# Tuning a nanobody against a response regulator

Target, a Caulobacteraceae response regulator (possibly a single domain of it): MNSRGRVLIAEDQALIAALIEATLDEEGYLVTTVHSGADAIAALGGSAPPFDVLVTDIRMEPGPDGWTVATAAREARPEIAVVYMTGDSMAAWRARGVAGSVLLAKPFVPEQVLAAIAGLLEGRADP

Starting nanobody: QVQLQESGGGLVQAGGSLRLSCAASGNISSLIAVGWYRQAPGKEREFVAAIFRRGLRIYADSVKGRFTISRDNAKNTVYLQMNSLKPEDTAVYYCASGGLKYWGQGTQVTVSS

The site spans two target helices, one carrying A38, D39, I41, A42 and G45, the other T68, T71, A72, E75 and A76. Loop residues G46, S47, P64 and P78 line its edges. The nanobody's CDR1 and CDR3 hydrogen-bond to the backbone of the first helix, framework Y37 and F47 lie alongside, and CDR2 covers the second helix.

Every structure and binding effect here is computed rather than measured. Numbering is sequential along each chain, not by an antibody scheme. Each step mutates the nanobody and compares the result with the parent sequence, the best design so far.

## CDR3 and CDR1 around target A42 and G45

Step 1 combines G98Y and L100F in CDR3. Next to the parent sequence, this variant is predicted to bind far worse. The binder's G98 only grazed target A42, G45 and G46, while its L100 rested on target D39. The variant has no reliable docked structure. Tyrosine may not fit where glycine lay so near the helix, but the two mutations cannot be separated.

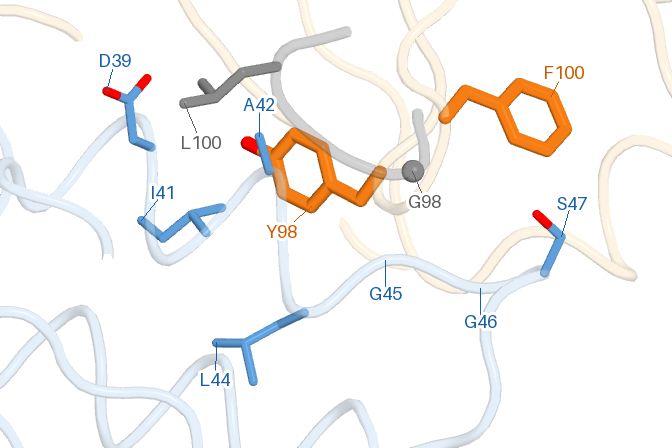
G98Y and L100F near target D39, A42 and G45, with old side chains gray, new ones orange and target residues blue. Only one of the repeated predictions is pictured each time, with dashes for its possible hydrogen bonds; the discussion ignores those that don't recur across predictions.

Step 2 pairs I32A in CDR1 with A50T in CDR2. The sequence containing both is predicted to bind more tightly, and it becomes the parent sequence. The binder's A32 still touches target G45 but gives up isoleucine's reach to G46 and A76, and its backbone hydrogen bond. The binder's T50 meets target I41, which alanine only brushed, and its G55 gains a backbone hydrogen bond to target E75. Framework contacts recede, so the nanobody may have settled differently. Neither mutation can take sole credit.

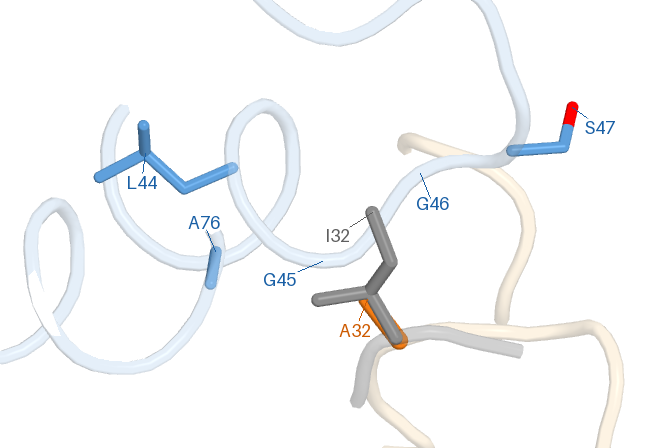
I32A beside target G45, G46 and A76.

## Positions 56, 58 and 100 across the two helices

Step 3 makes I58A in CDR2, which likely disfavors complex formation strongly. Isoleucine lay against target I41 and T68, bridging the helices, and with alanine no dependable complex emerges. A methyl group probably leaves that patch uncovered.

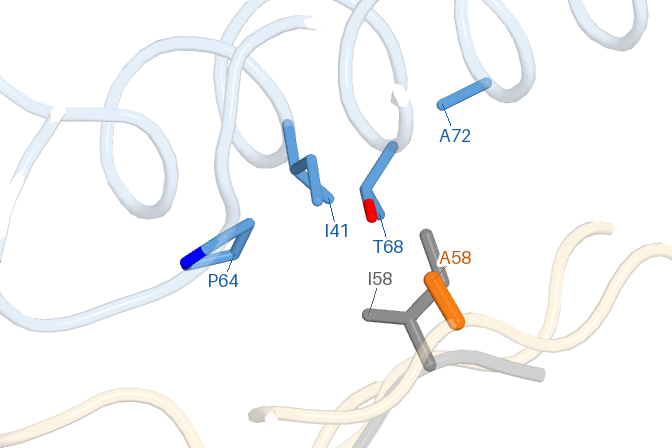
I58A near target I41 and T68.

Step 4 tries L56W, also in CDR2. This variant is expected to bind far worse than the parent sequence. Leucine covered target T71, A72 and E75, whereas tryptophan yields no trustworthy placement. The large indole may lack room among its present neighbors.

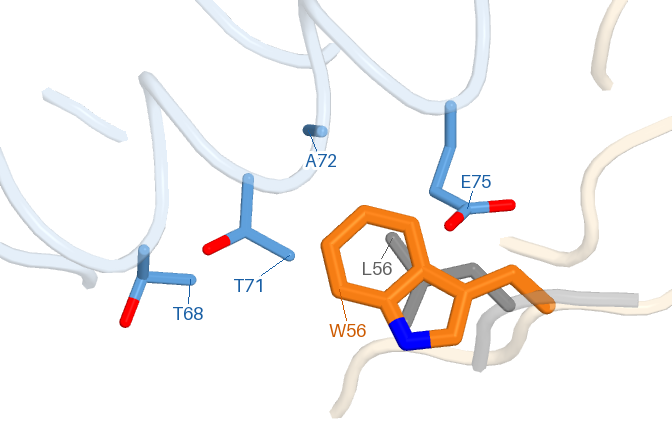
L56W facing target T71, A72 and E75.

Step 5 introduces L100H. The resulting sequence is modelled to bind more loosely. Histidine touches target A42 as leucine did, and the binder even gains a backbone hydrogen bond from its G99 to that residue. The contacts do not explain the decline.

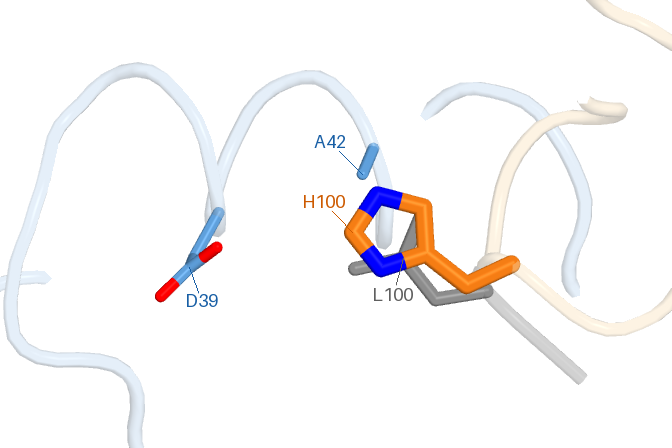
L100H next to target D39 and A42.

Step 6 combines L56W, I58N and L100H. Together they likely disfavor complex formation. The binder's W56 keeps leucine's contacts and extends to target I41 and T68, from which the smaller N58 largely withdraws. H100 stays on target A42, while the binder's F47 and T50 lose contacts. Tryptophan can evidently be seated in this setting, and since L100H was unfavorable alone, the CDR2 pair need not be at fault.

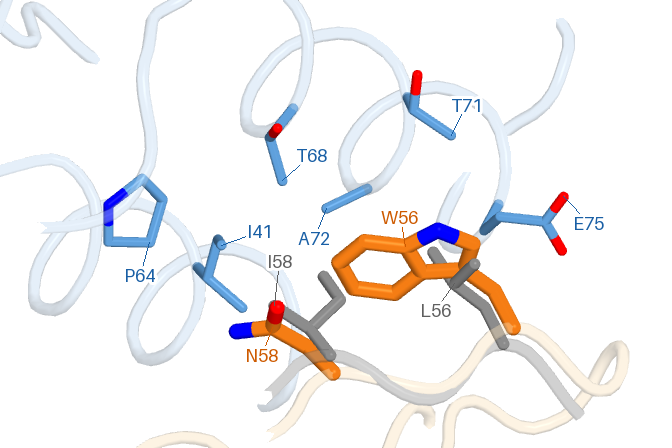
L56W and I58N over target I41, T68, T71, A72 and E75.

Step 7 brings together L31M in CDR1, I58V and L100F. Against the parent sequence, the variant is predicted to bind far worse, and its docking is unresolved. The replaced residues had skimmed target S47, covered I41 and T68, and touched A42, respectively. Valine's shorter reach could matter, but any of the three mutations may be responsible.

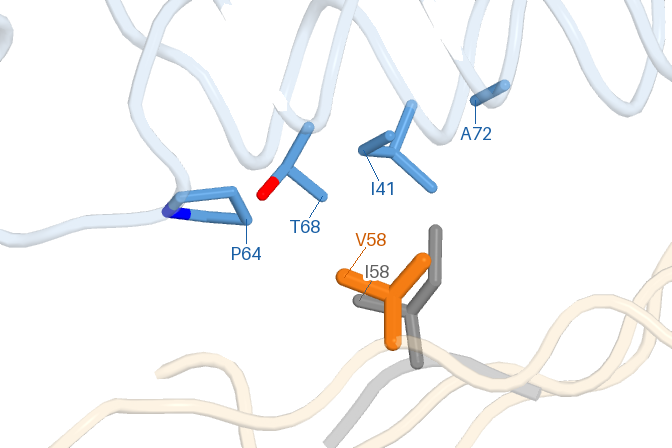
I58V near target I41 and T68.

Step 8 tests I58N alone. This sequence is expected to bind much more loosely and has no credible bound arrangement. Small, polar asparagine presumably cannot replace isoleucine on target I41 and T68, and this time no W56 is there to cover them.

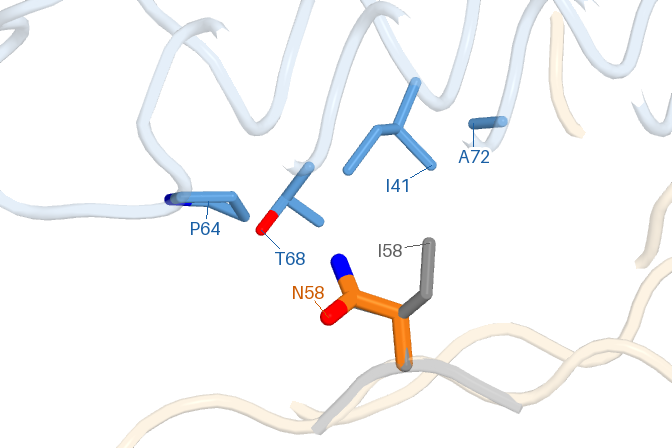
I58N near target I41 and T68, with the variant laid onto the earlier design's pose.

## Aromatic side chains at target D39 and I41

Step 9 makes L100Y, which likely favors complex formation and is carried into the parent sequence. Tyrosine keeps leucine's contact with target A42 and adds a hydrogen bond to target D39. A ring tipped with a hydroxyl suits an alanine next to an exposed carboxylate. That bond, which histidine did not form, plausibly explains the gain.

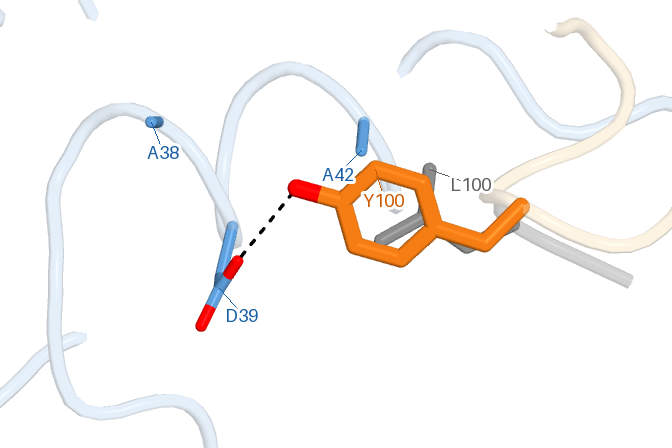
L100Y beside target A38, D39 and A42.

Step 10 tries F52Y in CDR2. The variant is predicted to bind about as well as the parent sequence, so phenylalanine stays. Tyrosine preserves the contacts with target I41, G45, A72 and E75, reaches A76, and hydrogen-bonds to the I41 backbone. Meanwhile the binder's R54 leaves target P78. The new bond may merely repay the cost of taking a hydroxyl out of water.

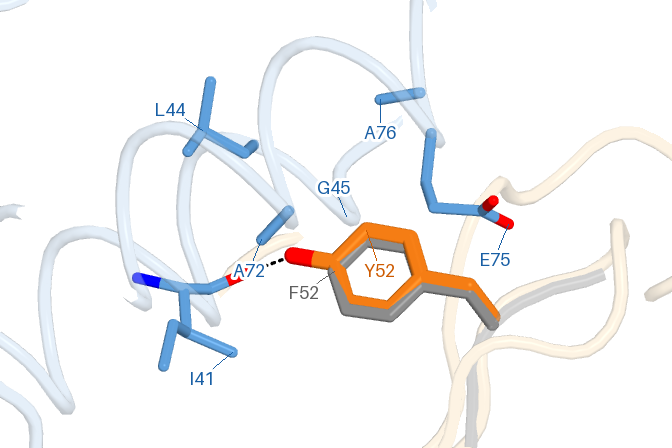
F52Y among target I41, G45, A72, E75 and A76.

## CDR2 along the second helix

Step 11 revisits L56W, now with Y100 in the binder. The sequence containing it is modelled to bind far more loosely. Leucine lay along target T71, A72 and E75, with a backbone hydrogen bond to E75, and tryptophan again gives no convincing complex. The change in CDR3 does not appear to ease its fit.

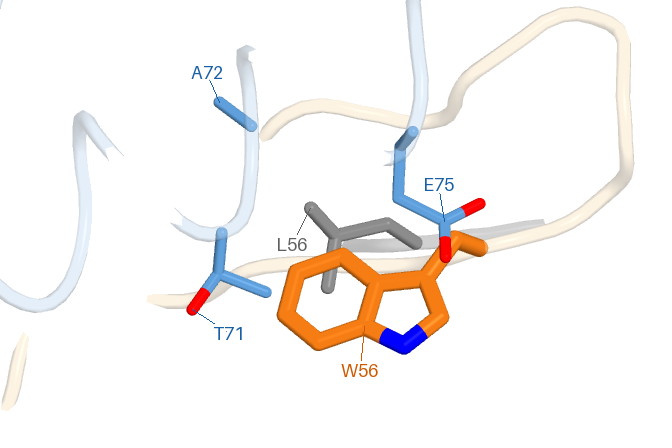
L56W against target T71, A72 and E75.

Step 12 combines L56V, I58L and Y100N. The set likely disfavors complex formation by a wide margin, and no reliable structure results. It alters the side chains covering the second helix and target I41, and removes the tyrosine bonded to target D39. The damage cannot be assigned to one mutation.

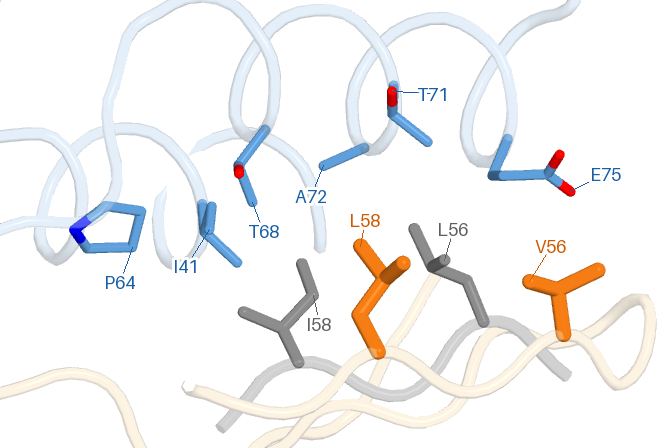
L56V and I58L near target I41, T68, T71, A72 and E75.

Step 13 introduces G55T in CDR2. Relative to the parent sequence, this variant is expected to bind far worse. The glycine backbone hydrogen-bonded to target E75, and with threonine the binder cannot be placed with confidence. The turn may need backbone angles that a β-branched residue adopts poorly.

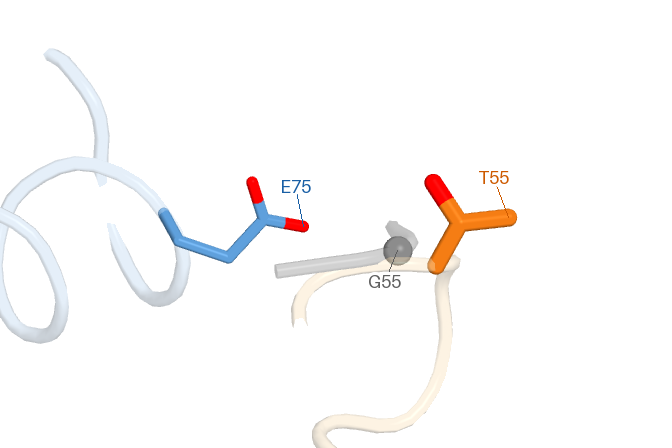
G55T beside target E75.

Step 14 pairs I58Y with Y100L. This sequence is predicted to bind much more loosely and lacks a well-defined complex. Restoring leucine forfeits the bond to target D39, but the step 2 design docked without it. That points to Y58, whose rigid ring probably fits poorly where isoleucine met target I41 and T68.

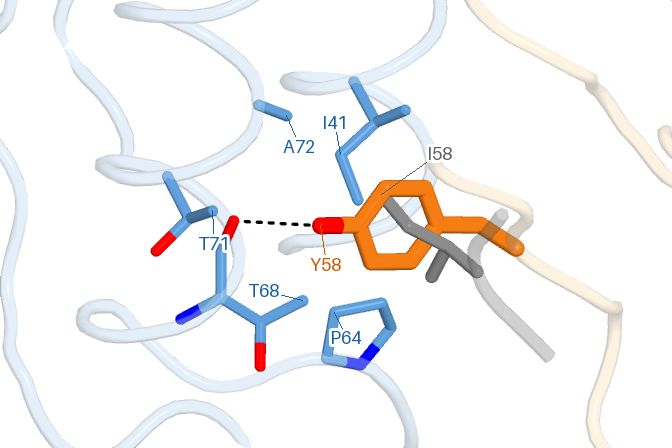
I58Y near target I41, P64 and T68.

Step 15 makes F52H, which likely disfavors complex formation sharply. Phenylalanine spanned target I41, G45, A72 and E75, while histidine gives no dependable docking. Since tyrosine was tolerated, this largely nonpolar groove seems to need a larger, more hydrophobic ring than imidazole.

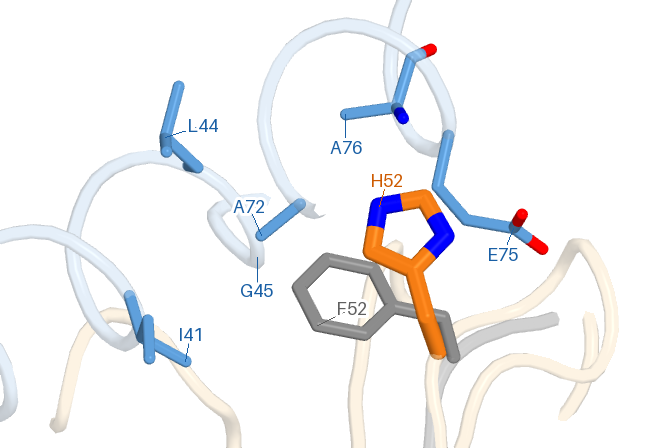
F52H near target I41, G45 and A72, with the variant laid onto the earlier design's pose.

## The CDR1 rim and the CDR2 flank

Step 16 combines L31F and L56W. Next to the parent sequence, the variant is predicted to bind far worse. The binder's L31 had no lasting contact, whereas F31 lies on target G46 and S47, and neighboring A32 gains backbone hydrogen bonds to target G45 and G46. However, W56 touches only target E75, abandoning T71 and A72, and the binder's R54 and G55 lose their bonds to E75. The CDR2 losses seem to outweigh the CDR1 gains.

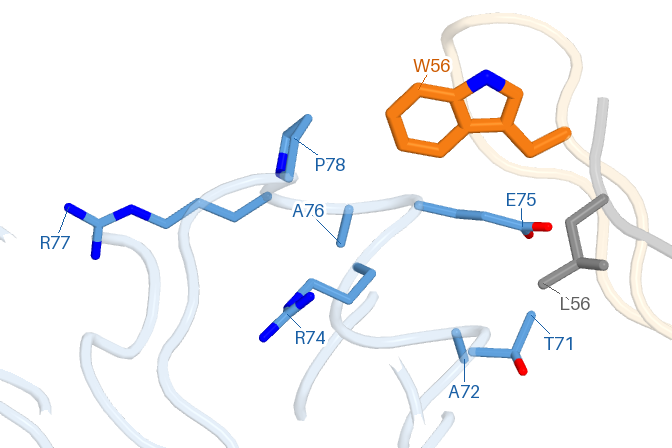
L56W near target T71, A72 and E75.

Step 17 combines L31F, L56W and I58N. The sequence containing all three is predicted to bind more tightly, and it becomes the parent sequence. The CDR1 contacts of step 16 reappear, but W56 now stretches across target I41, T68, T71, A72 and E75. The binder's N58 only skims the surface, and its T50 leaves target I41.

Only I58N distinguishes this variant from step 16. Asparagine apparently vacates space for the indole, which takes over isoleucine's patch. Two mutations that are each unfavorable alone can thus work together.

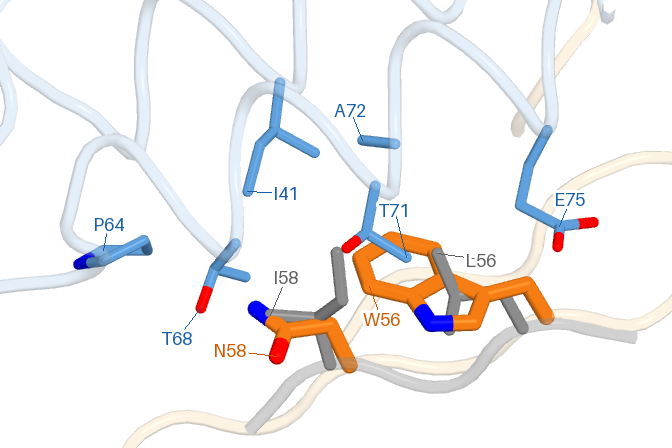
L56W and I58N across target I41, T68, T71, A72 and E75.

Step 18 introduces F31R, R53S and G99L. These likely disfavor complex formation strongly, and the nanobody docks differently. Its R31 leaves target G46 and S47 and just brushes E75. Its S53 hydrogen-bonds to target E75, where arginine had no steady contact. L99 meets target G45 and A76 in place of glycine's backbone bond to A42. The new contacts apparently cannot replace the old arrangement, though no mutation is isolated.

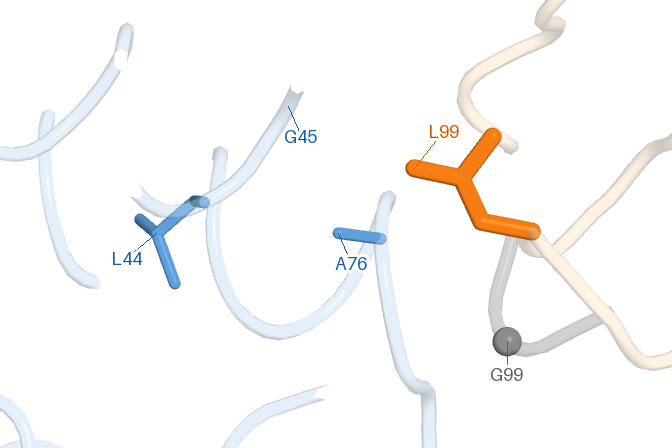
G99L near target L44, G45 and A76, with the old binder laid onto the new pose.

Step 19 tries W56Y. This variant is expected to bind far worse than the parent sequence. Tyrosine holds target T71, A72 and E75 but misses I41 and T68, although the binder's T50 returns to I41. A single ring seems too small to cover for N58.

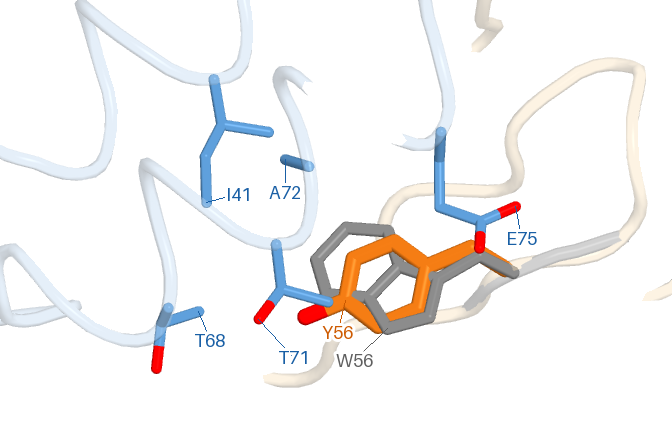
W56Y over target I41, T68, T71, A72 and E75.

## The whole interface

The best design comes from step 17. It carries L31F, I32A, A50T, L56W, I58N and L100Y, and is predicted to bind far better than the starting nanobody, with a confidently modelled interface.

Final sequence: QVQLQESGGGLVQAGGSLRLSCAASGNISSFAAVGWYRQAPGKEREFVATIFRRGWRNYADSVKGRFTISRDNAKNTVYLQMNSLKPEDTAVYYCASGGYKYWGQGTQVTVSS

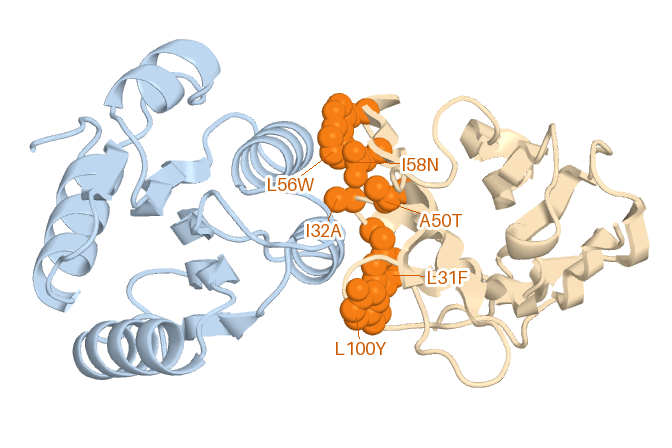
The final complex, with the target pale blue, the binder pale orange and side chains that differ from the start as orange spheres.

The predictions favor hydrophobic cover between the two target helices. Binder position 52 wants phenylalanine or tyrosine, rather than histidine, over target I41, G45 and A72. Positions 56 and 58 are best chosen as a pair that covers target I41 and T68 through E75: leucine with isoleucine or, in the best design, tryptophan with asparagine. Avoid changing only half of either pair.

At the edges, the predictions favor tyrosine at binder position 100, bonding to target D39. The best design also lays F31 on the target's G46–S47 loop and bridges R54 to target E75. Its small A32, A33 and G99 make backbone hydrogen bonds to target G45, G46 and A42. Keep glycine at binder position 55, and be wary of bulk at 98 and 99, although those two were only changed alongside other mutations.